User: How does a small protein hold a surface crowded with tryptophan and tyrosine side chains, mostly on loops, with very little charge to grip? That is the problem posed by this site on the PHLOEM PROTEIN 2-LIKE A9-like protein from Acer. The binder is a nanobody.
Target sequence: MSHHEPESSEVSKTADETEITIRPRGFNIVWGKDTRYWQLPEKSLIIKTSTAEDLNRNKDTEAAAELKQVCWLEITGSVDVKAGKKYAIEFQVSMKPDAFGWSGCPVFMMAKVGKKGKYIWKKITTLEKRTNTDPFSIPETNSQLTIDVSSNATAPDNKLFFGLYEVWSGKWKGGLLIHKAIIRQI
Starting nanobody sequence: QVQLVESGGGLVQAGGSLRLSCGASGTNIRYYNMGWYRQASGKQRELVASILNSGLTLYADSVKGRFTISRDNAKNTVYLQMNSLKPEDTAVYYCKAWGERGPGIEHYWGQGTQVTVSS

Here is the predicted structure of the unmutated complex.
């Protein structure tokens, strides 16, 4: 199994901890080490820089994982969250002009808090037949995936797990670019 | 040779319950995702419930809150508990096992068991 294991350096938070961003090498990606099926962005080597703007620009502009082709799509991650807060989860993605295999495909996002928390699933129907290559969010902003964290949550039950799944159809699919995940307190 | 054998189907009154079982042989189900599909007369086969090898479960909207999928890896068996049955649940129910074969999927189907819900 050629999983790509998450790299913690790819996770960042705003100073007030209300927004968490995960770059592609921060996910667990099934088959993510096999360049026949995925192309991950190069690890960002941050040479000492004179400004935070240069650092942020360098990290933001190069980060997309390309799904070349798989039957089994599974991308997962986890982040620490605050008790008593509500979060929205999204991926920012785009579709290459030659993307294929997504029509009728049962794509779902998942979220849960704690190891034994209830799963919340959201079906994703917006990967089919895009007319342009502009980035977009899944789920759409008018149909967010949200989850409440119990006010009594403590470690390890203060961990939000999330994922993007297509493991049912057996169809080959590809041409998806994953730019980042955003977990936002709302 | 992997074989899946469903049991527990039958005739039941609306509002009643049934428990389907799917026994596997020729493999160990702990390595597979397992699921139940159903096919009503004249319709396409549809997913009812799945349980991934990670333990994650997913249900069709039409059965959420009424059906529960579970697995017993020691008995090499997967179950579907069906409560509050409705006439529209009438169908042949099939067990499916599937797993990775390279970046592809290897899958097996059972023969099916009939569930009939009378009003």
């Amino acid at each position: 199994m050629s999983h790509h294991e998450p790299e913690s350096s790819e996770v960042s938070k705003t100073a007030d901890e209300t927004e968490i961003t995960i770059r592609p090498r921060g996910f667990n990606i099934v088959w993510g080490k096999d360049t026949r099926y995925w192309q991950l962005p190069e690890k960002s080597l941050i040479i000492k820089t004179s400004t935070a703007e240069d650092l942020n620009r360098n990290k933001d502009t190069e980060a997309a994982a390309e799904l070349k082709q798989v039957c089994w799509l599974e991308i997962t991650g986890s982040v620490d969250v605050k008790a008593g807060k509500k979060y929205a989860i999204e991926f920012q993605v785009s579709m290459k002009p030659d993307a294929f295999g997504w029509s009728g495909c049962p794509v779902f996002m998942m979220a849960k808090v704690g190891k034994k928390g209830k799963y919340i699933w959201k079906k994703i129907t917006t990967l089919e037949k895009r007319t342009n290559t502009d980035p977009f969010s899944i789920p759409e902003t008018n149909s967010q995936l949200t989850i409440d964290v119990s006010s009594n949550a403590t470690a390890p039950d203060n961990k939000l797990f999330f994922g993007l799944y297509e493991v049912w159809s057996g169809k080959w699919k590809g041409g998806l670019l994953i730019h980042k995940a955003i977990i936002r307190q709302i | 040779q992997v074989q899946l054998v469903e049991s527990g189907g039958g005739l039941v009154q609306a509002g009643g319950s049934l428990r389907l079982s799917c026994g596997a042989s020729g493999t160990n189900i702990r390595y597979y995702n397992m699921g139940w599909y159903r096919q009503a007369s004249g319709k396409q086969r549809e997913l009812v419930a799945s349980i991934l090898n990670s333990g994650l479960t997913l249900y069709a909207d039409s059965v959420k809150g009424r059906f529960t999928i579970s697995r017993d890896n020691a008995k090499n068996t997967v179950y579907l508990q069906m409560n509050s049955l409705k006439p529209e649940d009438t169908a042949v129910y099939y067990c499916k096992a599937w797993g990775e074969r390279g970046p592809g999927i290897e899958h097996y189907w059972g023969q099916g068991t009939q569930v009939t819900v009378s009003s």

Reply: Structures and binding effects here are all computed, not measured. Numbering runs sequentially along each chain. In the starting model, binder L56 and L58 (CDR2) lie against target F108 and W121, among others, while binder W98 (CDR3) stacks on target W168 and its side chain hydrogen-bonds to the backbone of V167. Target E74 is the notable charge nearby.

User: Trial 1 makes the edits N33H in CDR1 and L52I in CDR2. N33 rests on target W72, and L52 on target Y165. What happens?

Reply: The pair ranks worse, so the parent sequence stays as it is. The model doesn't place either new side chain reliably, so the contacts can't explain the result or divide the blame.

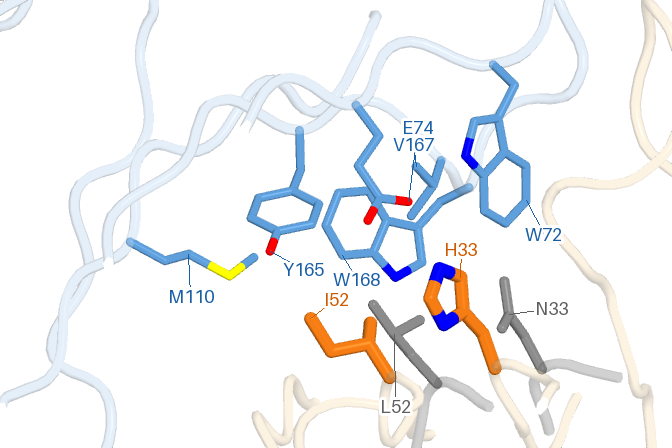
Close-up of N33H and L52I near target W72, Y165 and W168, with old side chains gray, new ones orange and target residues blue. Throughout, dashed lines are the polar contacts of just the one model drawn; the text counts only contacts that most of the models share.

User: Trial 2 combines T57I in CDR2 with E100R in CDR3. T57 makes a backbone hydrogen bond to target W121. E100 touches M1 and W72 and hydrogen-bonds to W31.

Reply: This version outperforms its parent in silico and becomes the new parent sequence. R100 keeps W72 and forms a salt bridge with target E74, while I57 only grazes W121. Replacing an acid with a base near E74 plausibly helps, though the effect of T57I can't be separated out.

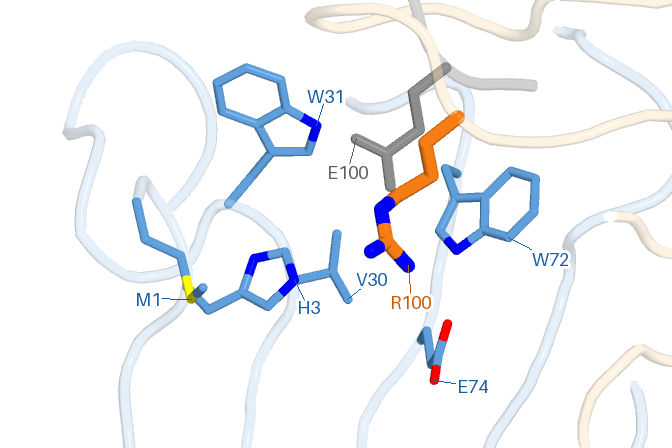
Close-up of E100R beside target W31, W72 and E74.

User: Trial 3 tries L56F and R100G. L56 sits in CDR2 against target M110 and Y119; R100 holds W72 and E74.

Reply: It is far less likely to bind, by the model, and is dropped. Neither new residue has a dependable position. Glycine has no side chain to carry R100's charge, which may contribute, but the two edits remain entangled.

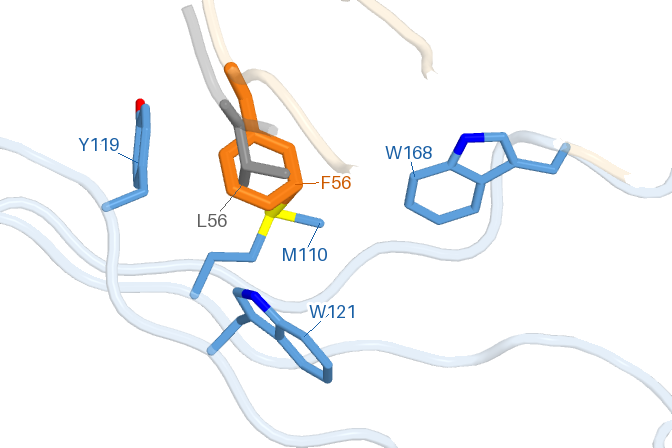
Close-up of L56F with target M110, Y119, W121 and W168.

User: Trial 4 pairs Y59F, at the end of CDR2, with G102A in CDR3. Y59 lightly meets target W121, and G102 lightly meets W31.

Reply: The double edit is expected to be a weaker binder, so the parent sequence is kept. F59 loses its light contact, yet A102 gains contact with W31 and Y37 of the target, and N33 and R100 also pick up neighbors. The added contacts don't explain the decline.

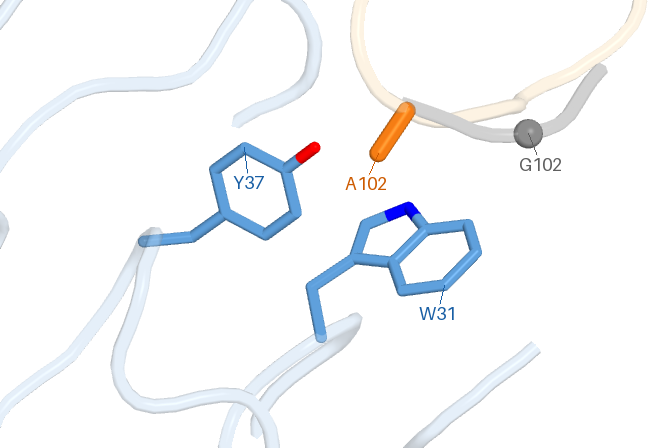
Close-up of G102A beside target W31 and Y37.

User: Trial 5 is a single edit, W98L. In the parent sequence, W98 lies against target W72 and W168 and hydrogen-bonds through its side chain to the backbone of V167.

Reply: It ranks far worse and is rejected. The model has no trustworthy placement for L98. Because nothing else changes, the loss belongs to this edit. Leucine is smaller, not aromatic and unable to hydrogen-bond through its side chain, which is a likely reason.

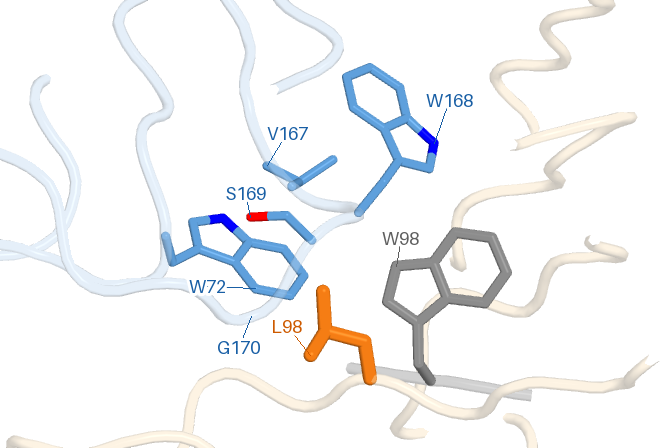
Close-up of W98L among target W72, V167, W168, S169 and G170.

User: Trial 6 returns to L56F, now with N33G. L56 still contacts M110 and Y119, while N33 only brushes W72 and V167.

Reply: This pair underperforms in silico, and the parent sequence stands. F56 does reach more of the target, touching M110, Y119, W121 and W168, while G33 touches nothing consistently. More aromatic contact at 56 evidently isn't enough to rescue the pair.

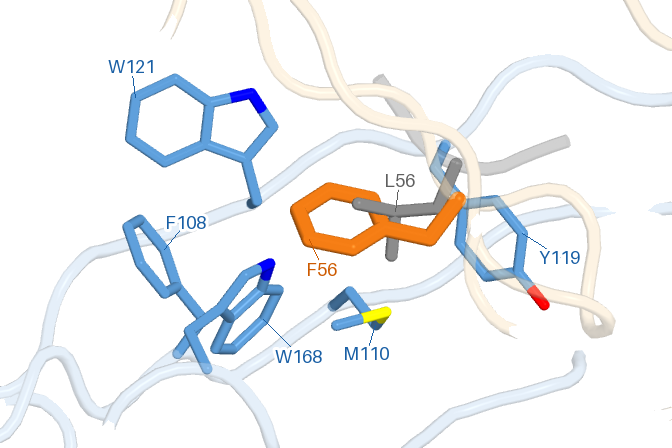
Close-up of L56F with target F108, M110, Y119, W121 and W168.

User: Trial 7 changes only H107Q, late in CDR3. H107 has no lasting contact with the target.

Reply: The edit is expected to make a stronger binder, and it joins the parent sequence. Q107 doesn't touch the target either, and W98 even loses its contact with W72 in this model. The contacts leave the gain unexplained.

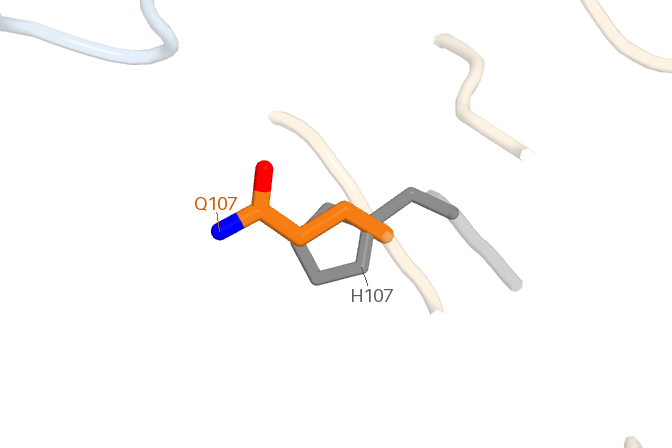
Close-up of H107Q, with no target residue near enough to be drawn.

User: Trial 8 makes two CDR2 edits, S54K and L58I. S54 has no stable contact; L58 lies against target F108, M110, W121 and W168.

Reply: The pair ranks better and is carried forward. K54 forms a salt bridge with E74 and both hydrogen-bonds to and lies against Y165. I58 keeps every L58 contact except M110. The new charge pairing is a plausible contributor, but the edits weren't tested apart.

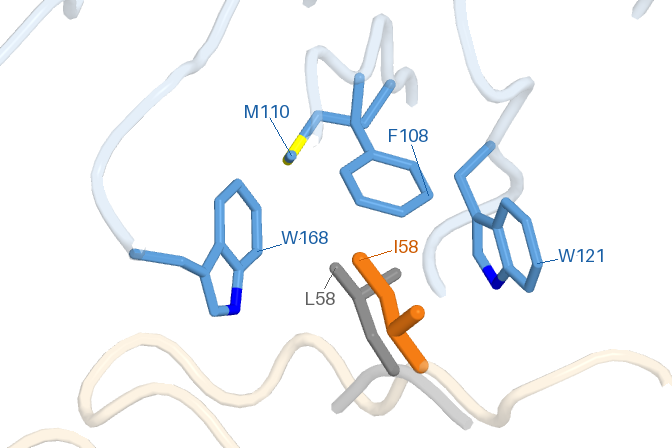
Close-up of L58I with target F108, M110, W121 and W168.

User: Trial 9 swaps K54N and W98L together. K54 now holds E74 and Y165; W98 touches W168 and hydrogen-bonds to the backbone of V167.

Reply: By the model it is much less likely to bind, so neither edit is kept. N54 makes no lasting contact. L98 lies against W72, V167 and W168 but lacks the side-chain hydrogen bond. Since W98L alone also fell sharply, it is the likelier main cause, though K54N may add to the loss.

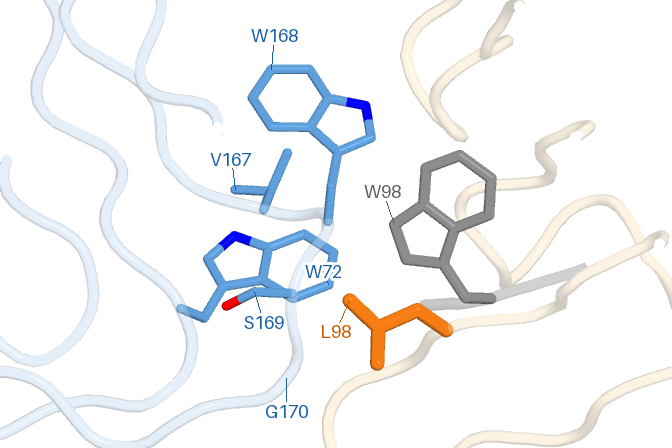
Close-up of W98L with target W72, V167, W168, S169 and G170.

User: Trial 10 changes two CDR1 positions, I29V and N33G. I29 doesn't reach the target; N33 slightly touches W72 and V167.

Reply: The result is a far weaker expected binder, and the parent sequence remains. V29 stays out of reach, and G33 loses the slight contact. That small change hardly accounts for so large a fall.

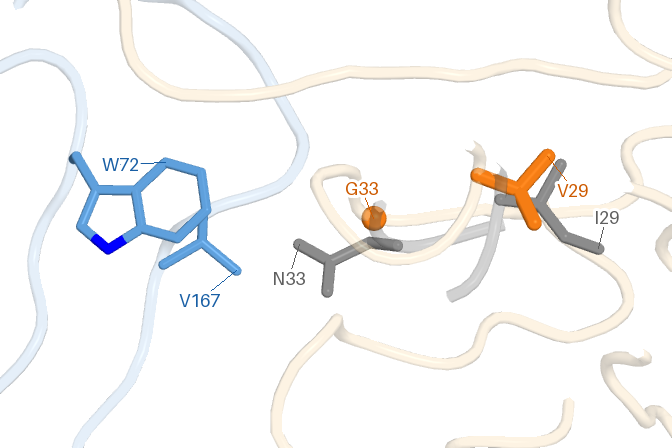
Close-up of N33G and I29V near target W72 and V167.

User: Trial 11 tests K54N again, this time with G99R in CDR3. K54 bonds to E74 and Y165, and G99 just meets W72.

Reply: This one outperforms the parent sequence in silico and replaces it. N54 gives up the salt bridge but keeps a hydrogen bond to Y165. R99 touches W72 no more than glycine did, while W98 regains its contact there. The contacts don't show which edit helps, but the lysine's salt bridge is evidently not essential.

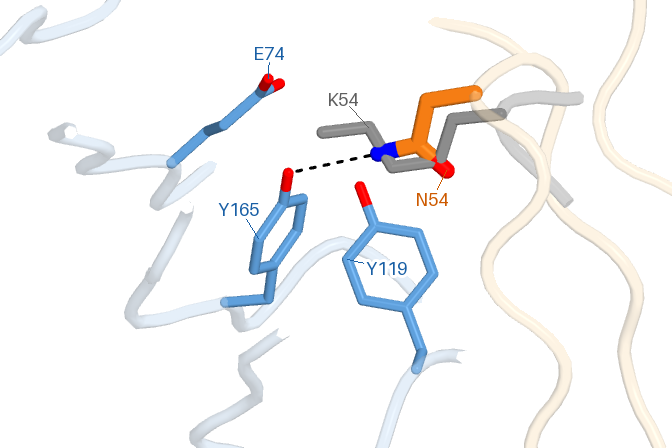
Close-up of K54N beside target E74, Y119 and Y165.

User: Trial 12 puts threonine back with I57T and adds G102P. I57 has a backbone hydrogen bond to target W121, and G102 slightly touches W31.

Reply: The combination ranks worse, so isoleucine and glycine stay. T57 keeps the same backbone bond, and P102 makes fuller contact with W31. Neighboring P103 gains W172 but loses W31 and Y37, a shift that may matter.

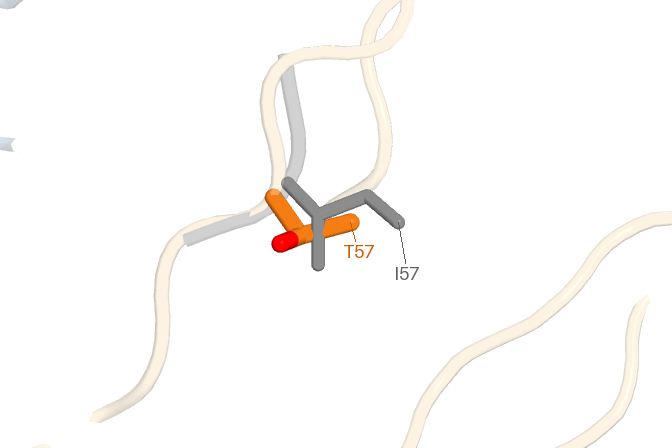
Close-up of I57T, with no target residue near enough to be drawn.

User: Trial 13 joins N33G to E106I in CDR3. N33 makes a slight contact with W72; E106 makes none that lasts.

Reply: It is less likely to bind, by the model, and the parent sequence is retained. Neither new residue holds the target. Glycine's missing side chain removes the touch on W72, but so small a loss may not be the whole story.

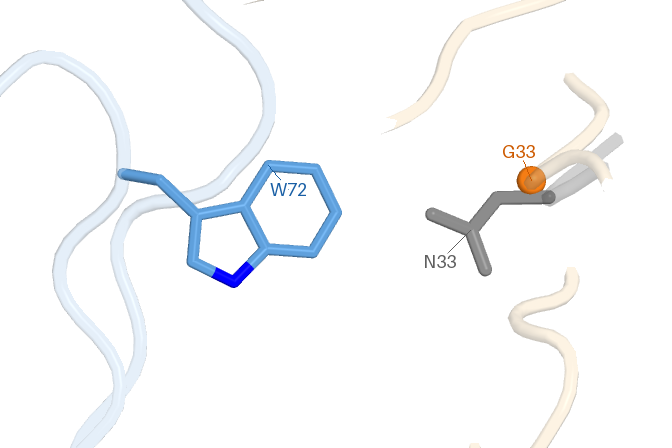
Close-up of N33G near target W72.

User: Trial 14 keeps N33G but pairs it with I105V in CDR3. N33 again grazes W72, and I105 rests on G170.

Reply: The pair underperforms in silico and is set aside. V105 touches C71 as well as G170, while G33 touches nothing steadily and L52 loses W168. The extra contact at 105 doesn't offset whatever is lost.

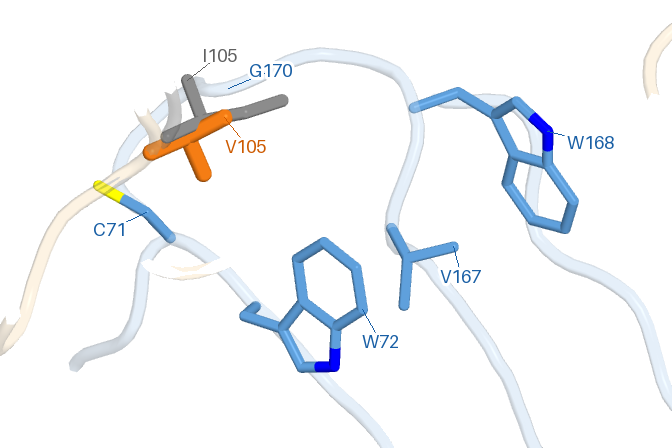
Close-up of I105V with target C71, W72, V167, W168 and G170.

User: Trial 15 replaces two CDR3 residues, W98I and E106I. W98 contacts W72 and W168 and hydrogen-bonds to the V167 backbone; E106 has no stable target contact.

Reply: It is expected to be a weaker binder, and the parent sequence stays. I98 keeps W168 but loses W72 and the hydrogen bond, consistent with a need for tryptophan's size and polar group. E106I could also contribute.

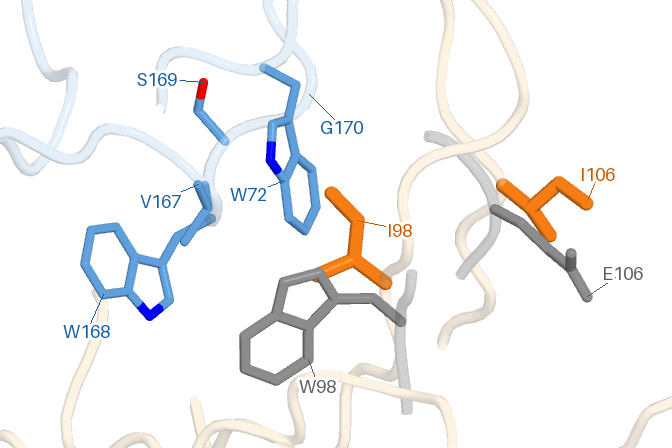
Close-up of W98I and E106I with target W72, V167, W168, S169 and G170.

User: Which design is best overall, and how does it hold the target?

Reply: The best is the parent sequence set in trial 11, which ranks far better than the start. It carries S54N, T57I, L58I, G99R, E100R and H107Q.
Final nanobody sequence: QVQLVESGGGLVQAGGSLRLSCGASGTNIRYYNMGWYRQASGKQRELVASILNNGLIIYADSVKGRFTISRDNAKNTVYLQMNSLKPEDTAVYYCKAWRRRGPGIEQYWGQGTQVTVSS

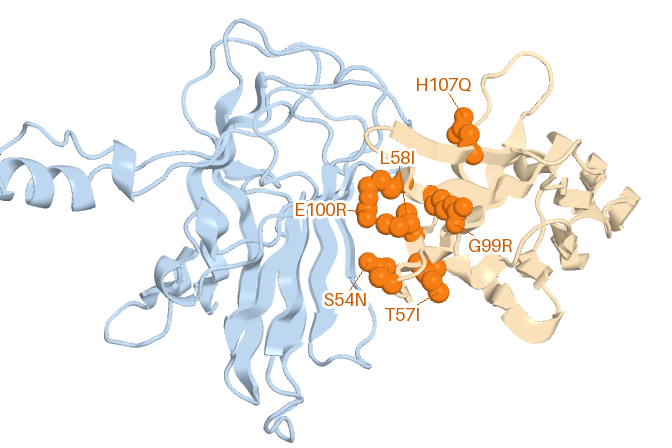
The whole final complex, with the target pale blue, the binder pale orange and the side chains that differ from the start shown as orange spheres.

In its confident predicted interface, W98 contacts target W72 and W168 and bonds to the V167 backbone. N54 hydrogen-bonds to Y165, and I58 covers F108 and W121. R100 now hydrogen-bonds to H3 and lies on V30 and W72, without the earlier salt bridge.

User: What does this target want from a binder?

Reply: The predictions favor tryptophan at 98 most clearly: it offers a broad aromatic face and a side-chain hydrogen bond, and leucine alone costs a great deal. In CDR2, they favor aliphatic side chains at 56 and 58, facing the target's aromatic patch. Phenylalanine at 56 loses in both pairs, while isoleucine at 58 arrives in a winning one.

At 54, a polar side chain that can reach Y165 suits the site; both lysine and asparagine appear in improved designs. At 100, arginine is favored over the original acid near E74. Isoleucine at 57 and glycine at 102 look safer than the alternatives tried, though every test there was paired.

Keep N33: histidine and glycine appear only in losing pairs, although its own contact is slight. Be wary of counting contacts, since several weaker designs gain them, and H107Q helps without touching the target at all.